# Heavy- and light-chain substitutions in an antibody Fv against UPF0213 protein EZJ58_4685

## Target, site and starting design

The target was UPF0213 protein EZJ58_4685, a bacterial protein from a family whose function is uncharacterized; the sequence used may be a single domain of it.

Target sequence: MSTSWYLYLIRTGDGILYTGITTDVTRRLRQHERGVGAKALRGRGPLTLVFHCPAGDRSNALQWEYRIKQLTHGQKEQLVSAPVSALEDMWSSVFPRRA

The binder was an antibody Fv, a paired heavy-chain and light-chain variable domain.

Starting design, heavy chain and light chain: VH: QVQLVQSGAEVKKPGSSVKVSCKASGGSSYNYTIGWVRQAPGQGLEWVGSVDVQSGTANYARKFQGRVTITADKSSNIAYMELTSLRFEDTAVYYCARIRIIYVVKNLDDLGLILLVWGQGTTVTVSS VL: QSALTQPPSASGSPGQSVTISCTGTYNNIGRHNFVSWYQQHAGKVPKLMIFEVKRRPSGVPDRFSGSKSGNTASLTVSGLQAEDEADYYCSSAGEDPGILVFGGGTKLTVL

The predicted pose of the binder on its target:
């Protein structure tokens, strides 16, 4: 059985939005807080988890992480403020489909 | 595009109960938190409480503890707020809202609530 | 009454700037960045204007801005327009986890 993955966004103390994936959000946040997680987050506290959602299997999570990492800061801000919590609906808030 | 549609207006007697519904429509999200806010005539906004639709875990403002029950039916995508032992001062418009929760990573009990989408409101009038 | 203190009214002429304050405590404003602002036109439902102190959702004009200093958050409306006439509410974290508190509201009048 494949392990469920999650996608998350962390806002740093200086306002940057960091995108990551993990199988265990709580454990990963502890790693980031202790400075043994992502290099990009070291020394940039306080850290705020501003979004997280299920991302399916590892392959699906990696594809979404890649797509979101290609966005501008402004586009990531649009995702954070979107009124939905599923990846496809969140993505649509930046790239709207016809109503 | 997510919309929250609430049940219709209610007129209730003091001492009775009311149950307001809030159905999410449009969009495909099902892992969300619904909050409830009320507004008495001519007054400001007042927090009632919330429910996490996935887990069913609810939180209530102290003022309403013991009189309010907030629930969700994940299969129908409907949240409910029930208020019992109604008083005249419970007359208000009751709003549901879709909530984004944000957390301080250092302490996950430090959290903020953002009310992204509001329902149209349900007027509850308590009158004898 | 309200956990967060706002002036009951504010006013400005078209084109001017108006700032609405929201004062709380260290625990509900100063310690973290959880302040939001909601606009409510008469007879309408509230709408999110600002979150995380200064972040603006898509579709909100950039003449709406937010800031915080110590235990006081501020909403500034620049280039004031007639449609900005509304009630404005701040919100932030309450004393208990998962509980929200609101300010008492400010009626903004455009003269």
């Amino acid at each position: 059985m494949s392990t469920s993955w999650y996608l998350y966004l962390i806002r740093t103390g200086d306002g940057i939005l960091y995108t990551g994936i993990t199988t265990d959000v709580t454990r990963r946040l502890r790693q980031h807080e202790r400075g043994v997680g992502a290099k990009a987050l070291r020394g940039r506290g306080p850290l705020t988890l501003v979004f997280h959602c299920p991302a399916g299997d590892r392959s699906n999570a990696l594809q979404w992480e890649y797509r979101i990492k290609q966005l501008t800061h402004g586009q990531k801000e649009q995702l954070v403020s979107a009124p939905v919590s599923a990846l496809e609906d969140m993505w649509s808030s930046v790239f709207p489909r016809r109503a | 595009q997510v919309q929250l549609v609430q049940s219709g207006a209610e007129v209730k007697k003091p001492g009775s109960s009311v149950k307001v519904s809030c159905k999410a429509s449009g969009g495909s999200s099902y892992n969300y938190t619904i909050g409830w806010v009320r507004q008495a005539p001519g007054q400001g906004l007042e927090w009632v409480g919330s429910v996490d639709v996935q887990s069913g875990t609810a939180n209530y403002a102290r003022k309403f503890q013991g009189r309010v029950t907030i629930t969700a039916d994940k299969s129908s995508n409907i949240a409910y707020m029930e208020l019992t032992s109604l008083r005249f001062e419970d007359t208000a418009v009751y709003y549901c809202a879709r909530i984004r929760i944000i957390y301080v990573v250092k302490n996950l009990d430090d959290l903020g609530l953002i009310l992204l989408v509001w329902g149209q409101g349900t007027t509850v009038t308590v009158s004898s | 009454q309200s956990a967060l203190t706002q002036p009951p009214s504010a006013s400005g002429s078209p084109g001017q700037s108006v700032t609405i304050s929201c004062t709380g405590t260290y625990n509900n404003i100063g310690r973290h960045n959880f302040v939001s602002w909601y606009q409510q036109h008469a007879g309408k439902v509230p709408k999110l204007m600002i979150f995380e102190v200064k972040r603006r959702p898509s579709g909100v004009p950039d003449r709406f801005s937010g800031s915080k200093s110590g235990n006081t958050a501020s909403l500034t409306v620049s280039g004031l327009q007639a449609e900005d006439e509304a009630d404005y509410y701040c919100s932030s974290a309450g004393e208990d986890p998962g509980i929200l508190v609101f300010g008492g509201g400010t009626k903004l009048t455009v003269l």

Every structure and every binding outcome described here came from a computational model, and none was measured. Residues are numbered sequentially along each chain, not by an antibody numbering scheme.

The site on the target combined three surfaces. Strand residues Thr48 to His52, with Leu47 beside them, offered a largely hydrophobic edge with exposed backbone. The loop from Ala82 to Ser85 added a small, proline-containing patch. Charged residues lay around these: Arg11 on a strand, and Glu33, Glu77 and Asp89 on helices.

In the starting design, the long heavy-chain CDR-H3 covered the strand edge. Heavy-chain Tyr103 and Val105 paired backbone to backbone with target Leu49 and Leu47, and heavy-chain Arg100 reached target Phe51 and the 80–84 backbone. The light chain met target Arg11, Glu77 and Ser81 through Phe51, Glu52 and Arg55. This design was the first reference.

## Heavy-chain R100H

Predicted affinity of the binder for the target following R100H, with the starting design as reference, was maintained. Arg100, in CDR-H3, packed on target Phe51, and its side chain hydrogen-bonded to the backbone of Val80, Ala82 and Val84. His100 kept the Phe51 packing and bonded to the backbone of Val50 and Val80 instead. Histidine is also polar and can hydrogen-bond, which may be why the change cost little in the model. The reference was unchanged.

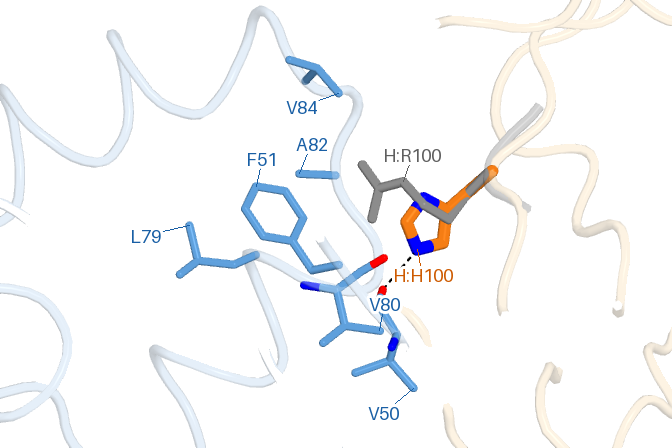
Heavy-chain R100H, with the old side chain in gray, the new one in orange and target residues Val50, Phe51, Leu79, Val80, Ala82 and Val84 in blue. The close-ups each come from a single predicted structure, whose polar contacts are dashed; a bond that most other predictions lack is treated as absent in the text.

## Heavy-chain Y103K

It was through Y103K that the binder was modified, and its predicted affinity for the target fell sharply. In the reference, heavy-chain Tyr103, near the middle of CDR-H3, packed on target Leu49 and shared a backbone-to-backbone hydrogen bond with it. For the Lys103 mutant the model settled on no reliable placement, so its contacts are unknown. Lysine probably suited this spot poorly because it puts a charge where an aromatic ring had met a leucine. The starting design remained the reference.

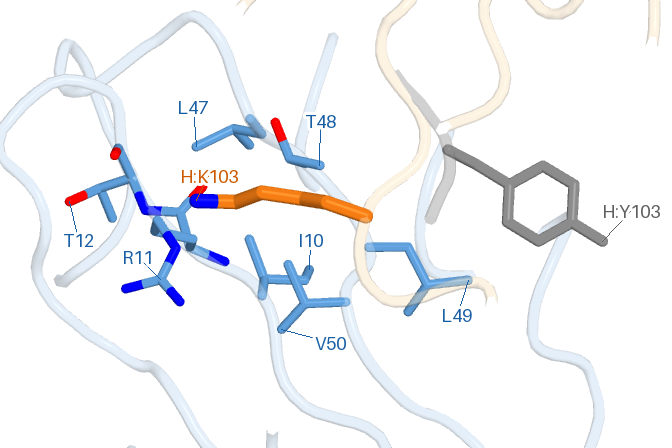
Heavy-chain Y103K laid onto the earlier design's pose, with target residues Ile10, Arg11, Thr12, Leu47, Thr48, Leu49 and Val50.

## Light-chain F51Y + E52L + R55Q

The combined F51Y + E52L + R55Q mutation was predicted to compromise affinity for the target severely. In the reference, light-chain Phe51 packed on target Ser81, Glu52 formed a salt bridge with Arg11, and Arg55 formed one with Glu77 while also lying close to the like-charged Arg11. None of the three new side chains was placed with confidence. Together the substitutions removed both charged pairings, a plausible reason for the drop, but the trial cannot say which one mattered most. The reference was kept.

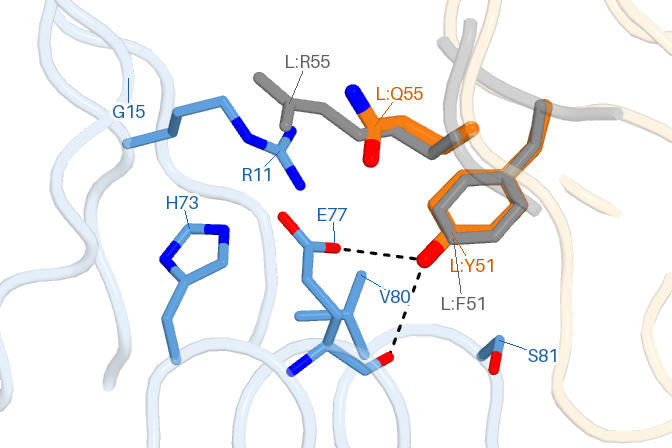
Light-chain F51Y and R55Q, with target residues Arg11, Gly15, His73, Glu77, Val80 and Ser81.

## Heavy-chain Y103F

Introducing Y103F was predicted to lower binding to the target, plainly but less drastically than Y103K had. Heavy-chain Phe103 kept both listed interactions of Tyr103: packing on target Leu49 and the backbone pairing with it. The substitution removes only the hydroxyl, so that polar group probably contributed something, though the modelled contacts do not show what. The starting design stayed in place as reference.

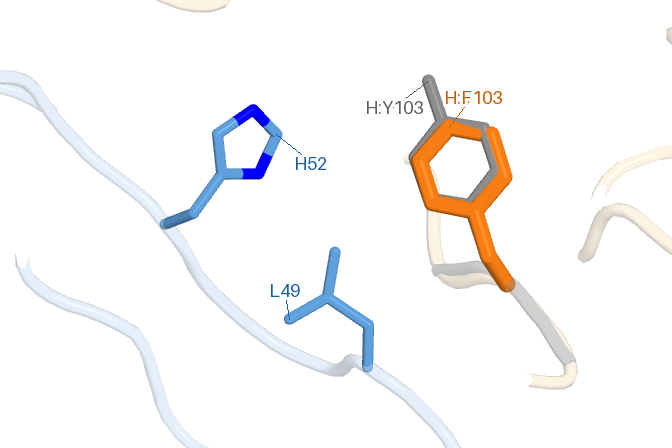
Heavy-chain Y103F, with target residues Leu49 and His52.

## Heavy-chain Y103D

Predicted affinity of the binder for the target following Y103D, again measured against the starting design, decreased by a large margin. The reference tyrosine had covered target Leu49; the model gave no dependable position for heavy-chain Asp103. Aspartate is small and negatively charged, and it likely could not replace an aromatic ring against a leucine. The mutant was not carried forward.

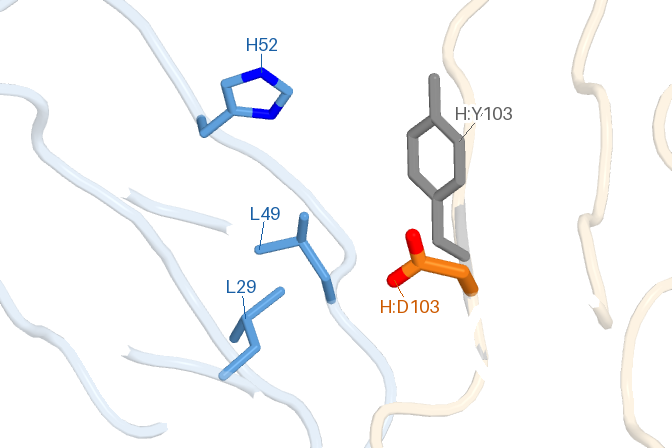
Heavy-chain Y103D, with target residues Leu29, Leu49 and His52.

## Heavy-chain R100D

It was through R100D that the binder was modified, and its predicted affinity for the target fell heavily. Heavy-chain Arg100 had joined target Phe51 to the backbone of Val80, Ala82 and Val84. With Asp100, the model offered no trustworthy arrangement of the interface. Since His100 had been predicted to hold its ground, the negative charge is a likelier culprit than the loss of arginine alone. The reference did not change.

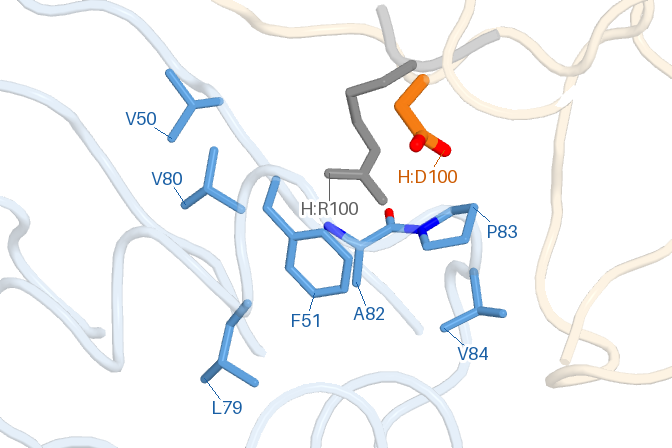
Heavy-chain R100D laid onto the earlier design's pose, with target residues Val50, Phe51, Leu79, Val80, Ala82, Pro83 and Val84.

## Light-chain L100M

The L100M mutation was predicted to spare affinity for the target. Light-chain Leu100 lies in CDR-L3, but it made no lasting contact with the target, and neither did Met100. Exchanging one hydrophobic side chain for another away from the contact surface would be expected to matter little. The starting design remained the reference.

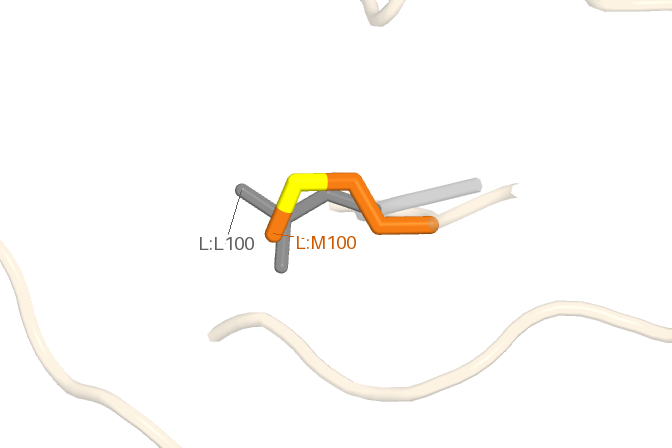
Light-chain L100M, with no target residue close enough to be drawn.

## Light-chain R55D

Introducing R55D was predicted to lower binding to the target by a wide margin. Light-chain Arg55, in CDR-L2, packed on target Arg11 and formed a salt bridge with target Glu77. The pose of Asp55 was not reliable. The reversed charge would probably repel Glu77 where arginine had attracted it. The reference was retained.

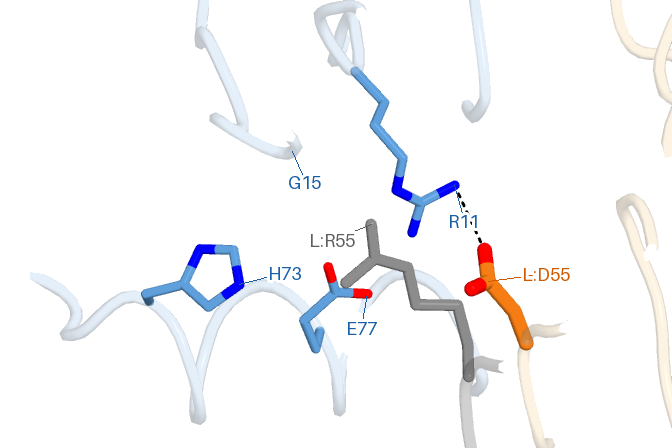
Light-chain R55D, with target residues Arg11, Gly15, His73 and Glu77.

## Heavy-chain L116K

Predicted affinity of the binder for the target following L116K, relative to the starting design, decreased strongly. Heavy-chain Leu116, late in CDR-H3, packed on target Pro83. The model could not place Lys116 with any certainty. A charged side chain was probably a poor substitute for a hydrophobic one facing proline. The starting design continued as reference.

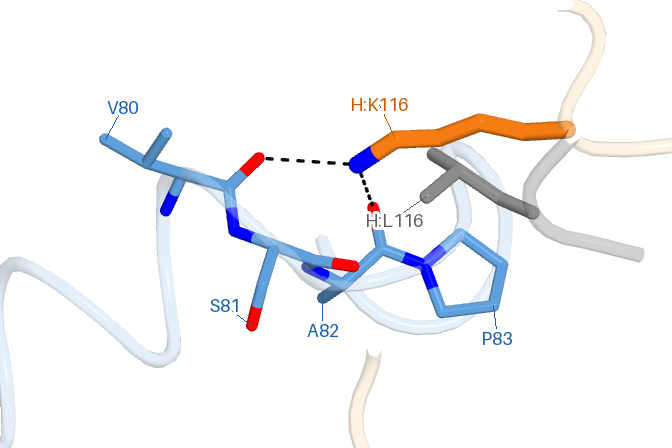
Heavy-chain L116K, with target residues Val80, Ser81, Ala82 and Pro83.

## Light-chain R55K

It was through R55K that the binder was modified, and its predicted affinity for the target fell far below the reference. Lysine keeps the positive charge that had paired light-chain Arg55 with target Glu77, yet no firm pose emerged for Lys55. It also keeps a like charge near target Arg11, which may have counted against it, but arginine shared that drawback, so the size of the drop is not explained. The mutant was set aside.

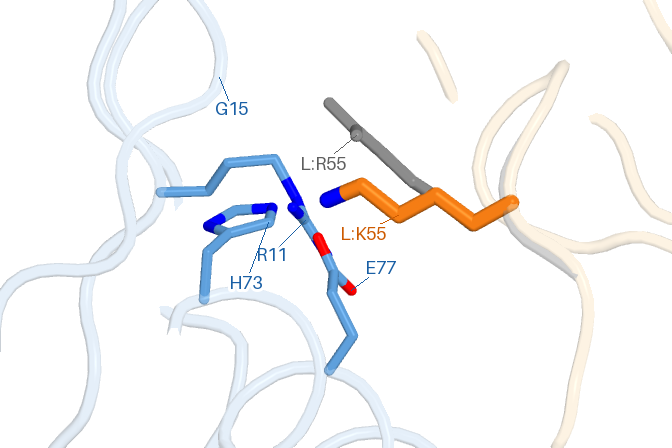
Light-chain R55K laid onto the earlier design's pose, with target residues Arg11, Gly15, His73 and Glu77.

## Light-chain E52D

The E52D mutation was predicted to compromise affinity for the target badly. Light-chain Glu52, in CDR-L2, packed on target Arg11 and formed a salt bridge with it. Asp52 has the same charge on a shorter side chain, and its placement was uncertain. The shorter reach probably weakened the pairing with Arg11. The reference stood.

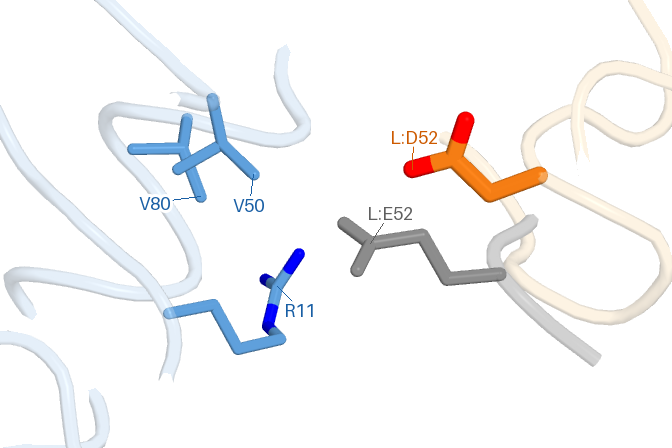
Light-chain E52D, with target residues Arg11, Val50 and Val80.

## Light-chain F51Q

Introducing F51Q was predicted to lower binding to the target, a plain loss rather than a large one. Light-chain Phe51, a framework residue beside CDR-L2, packed on target Ser81, and Gln51 still did. Elsewhere, light-chain Glu52 no longer packed on target Arg11, heavy-chain Arg100 lost its bond to the Val84 backbone, and heavy-chain Ser28 bonded to target Glu88 in place of Asp89. Losing a large aromatic group may have loosened this region. The starting design was still the reference.

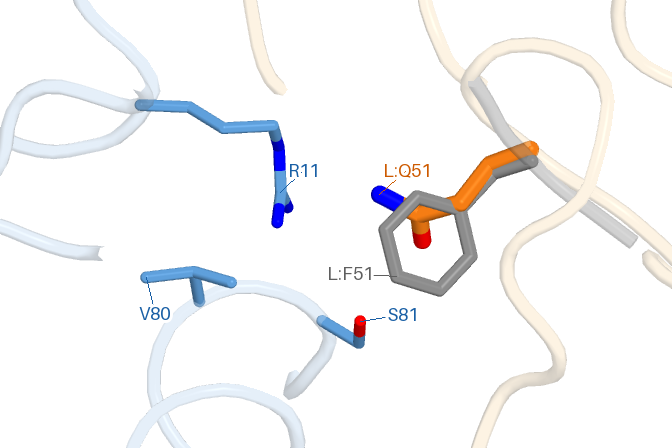
Light-chain F51Q, with target residues Arg11, Val80 and Ser81.

## Heavy-chain I102M

Predicted affinity of the binder for the target following I102M, with the starting design as reference, increased plainly. Heavy-chain Ile102, in CDR-H3, packed on target Thr48 and Val50; Met102 kept only Val50. The light chain gained contacts, with Phe34 now packing on target Thr48 and Phe51 on target Val80. Methionine's longer, more flexible side chain may have let the two chains settle together more closely. The I102M mutant became the new reference.

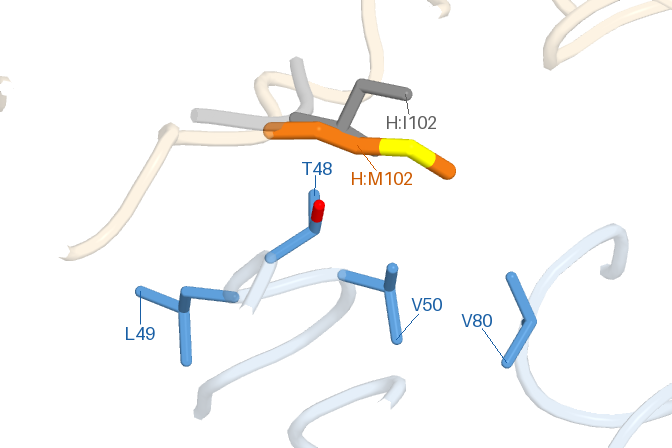
Heavy-chain I102M, with target residues Thr48, Leu49, Val50 and Val80.

## Heavy-chain S28A

It was through S28A that the binder was modified, and its predicted affinity for the target held steady. In the new reference, heavy-chain Ser28, in CDR-H1, only grazed target Ser85, Ala86 and Asp89. Ala28 stayed near Ala86 and Asp89, while heavy-chain Val2 gained packing on target Pro83. With so little contact at stake, losing a small hydroxyl probably mattered little. The I102M mutant remained the reference.

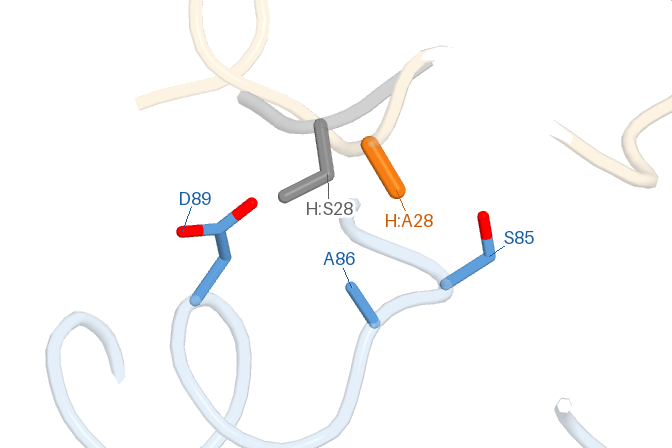
Heavy-chain S28A, with target residues Ser85, Ala86 and Asp89.

## Heavy-chain G27N

The G27N mutation was predicted to spare affinity for the target. Heavy-chain Gly27, next to Ser28 in CDR-H1, sat at the fringe of the interface with slight contact to target Asp89. Asn27 did no more. An uncharged polar side chain at this edge apparently neither helped nor hurt in the model. The reference was unchanged.

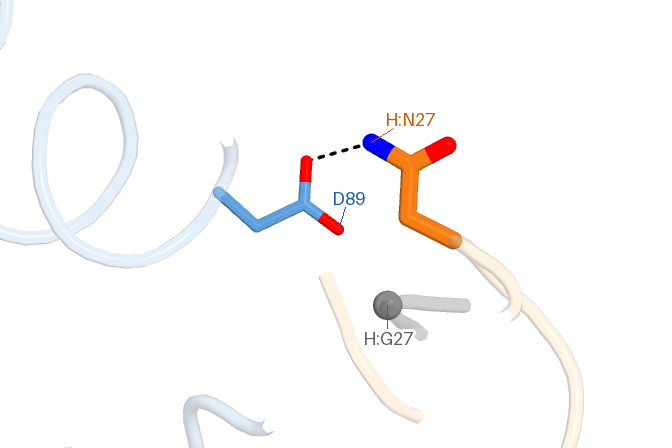
Heavy-chain G27N, with target residue Asp89.

## Light-chain R55Y

Introducing R55Y was predicted to raise binding to the target, a plain gain over the I102M reference. Light-chain Arg55 had formed a salt bridge with target Glu77 but sat close to the like-charged Arg11. Tyr55 gave up the salt bridge and packed on both target residues. Removing the like charge beside Arg11 while keeping a large side chain in contact probably helped. The mutant carrying heavy-chain I102M and light-chain R55Y became the reference.

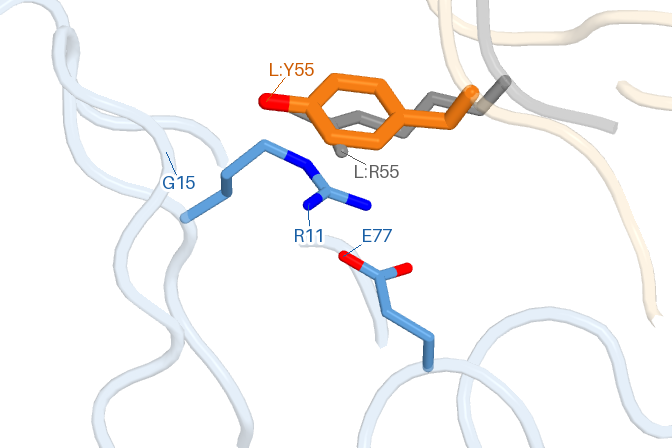
Light-chain R55Y, with target residues Arg11, Gly15 and Glu77.

## Heavy-chain R98V + M102V, with light-chain Y55W

Predicted affinity of the binder for the target following R98V + M102V + Y55W, against the updated reference, decreased greatly. Heavy-chain Val98 touched target Pro83 only lightly, where Arg98 had also brushed Val84 and Ser85. Val102 still packed on target Val50, and light-chain Trp55 packed on Arg11 and Gly15 but no longer on Glu77. Light-chain Phe34 and Phe51 lost their packing on target Thr48 and Val80, although heavy-chain Ser28 and Asn31 gained hydrogen bonds. The smaller side chain at 102 may have contributed, but the three substitutions cannot be separated. The reference was kept.

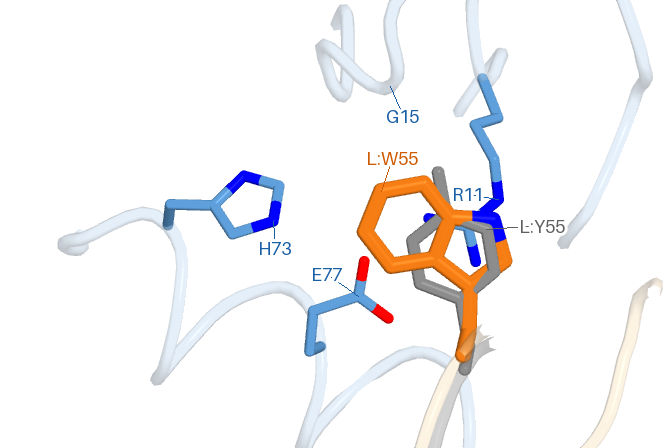
Light-chain Y55W, with target residues Arg11, Gly15, His73 and Glu77.

## Heavy-chain R98I + V104T, with light-chain N28D

It was through R98I + V104T + N28D that the binder was modified, and its predicted affinity for the target rose plainly. Heavy-chain Ile98 retained slight contact with target Pro83 alone, and Thr104, like Val104, only skimmed target Leu47. Light-chain Asp28, like Asn28, made no steady contact. Elsewhere, the backbone of heavy-chain Ser28 gained a hydrogen bond to target Asp89, and heavy-chain Leu108 packed on target Thr26. The direct contacts do not account for the predicted gain, and no single substitution can be credited. This mutant became the reference.

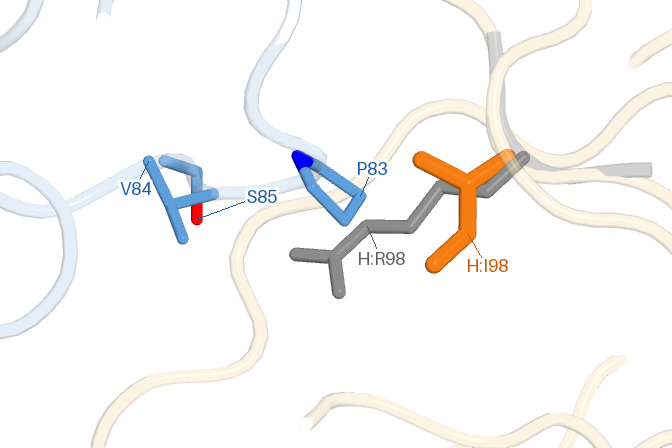
Heavy-chain R98I, with target residues Pro83, Val84 and Ser85.

## Overall best design

The last mutant was the best overall. It carried heavy-chain R98I, I102M and V104T with light-chain N28D and R55Y, and its predicted affinity was far better than that of the starting design. The model was confident in the interface, but whether the design binds in reality is unknown.

Final design, heavy chain and light chain: VH: QVQLVQSGAEVKKPGSSVKVSCKASGGSSYNYTIGWVRQAPGQGLEWVGSVDVQSGTANYARKFQGRVTITADKSSNIAYMELTSLRFEDTAVYYCAIIRIMYTVKNLDDLGLILLVWGQGTTVTVSS VL: QSALTQPPSASGSPGQSVTISCTGTYNDIGRHNFVSWYQQHAGKVPKLMIFEVKYRPSGVPDRFSGSKSGNTASLTVSGLQAEDEADYYCSSAGEDPGILVFGGGTKLTVL

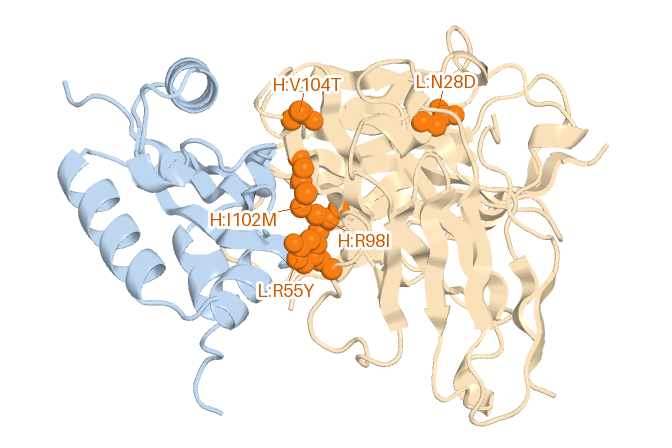
The whole final complex, with the target in pale blue, the binder in pale orange and the side chains that differ from the start as orange spheres.

## What this target wants from a binder

The predictions favored a CDR-H3 that lies along the target's strand edge. Heavy-chain 103 called for tyrosine: phenylalanine was predicted to be weaker, and lysine and aspartate much weaker. Heavy-chain 100 suited arginine or histidine, either of which can bond to the target backbone, whereas aspartate was to be avoided. Heavy-chain 102 favored methionine over isoleucine against Val50; valine was tried only in company, so its own effect is unknown. Heavy-chain 116 favored hydrophobic leucine over lysine beside Pro83.

On the light chain, position 52 favored glutamate, with both the charge and the length to pair with target Arg11. Position 55 favored tyrosine, which packed between Arg11 and Glu77; arginine was predicted to be weaker, and lysine and aspartate weaker still. Glutamine and tryptophan there appeared only in losing combinations, so neither can be judged alone. Position 51 favored phenylalanine over glutamine, while tyrosine was not isolated.

Heavy-chain 27 and 28 and light-chain 100 were predicted to accept the mild substitutions tried, so they offered little leverage. The set of heavy-chain Ile98 and Thr104 with light-chain Asp28 was favored only as a group. Heavy-chain Val105, which pairs with target Leu47, and Lys106, which packs on target Glu33, were never varied, so their importance is suggested by contacts alone.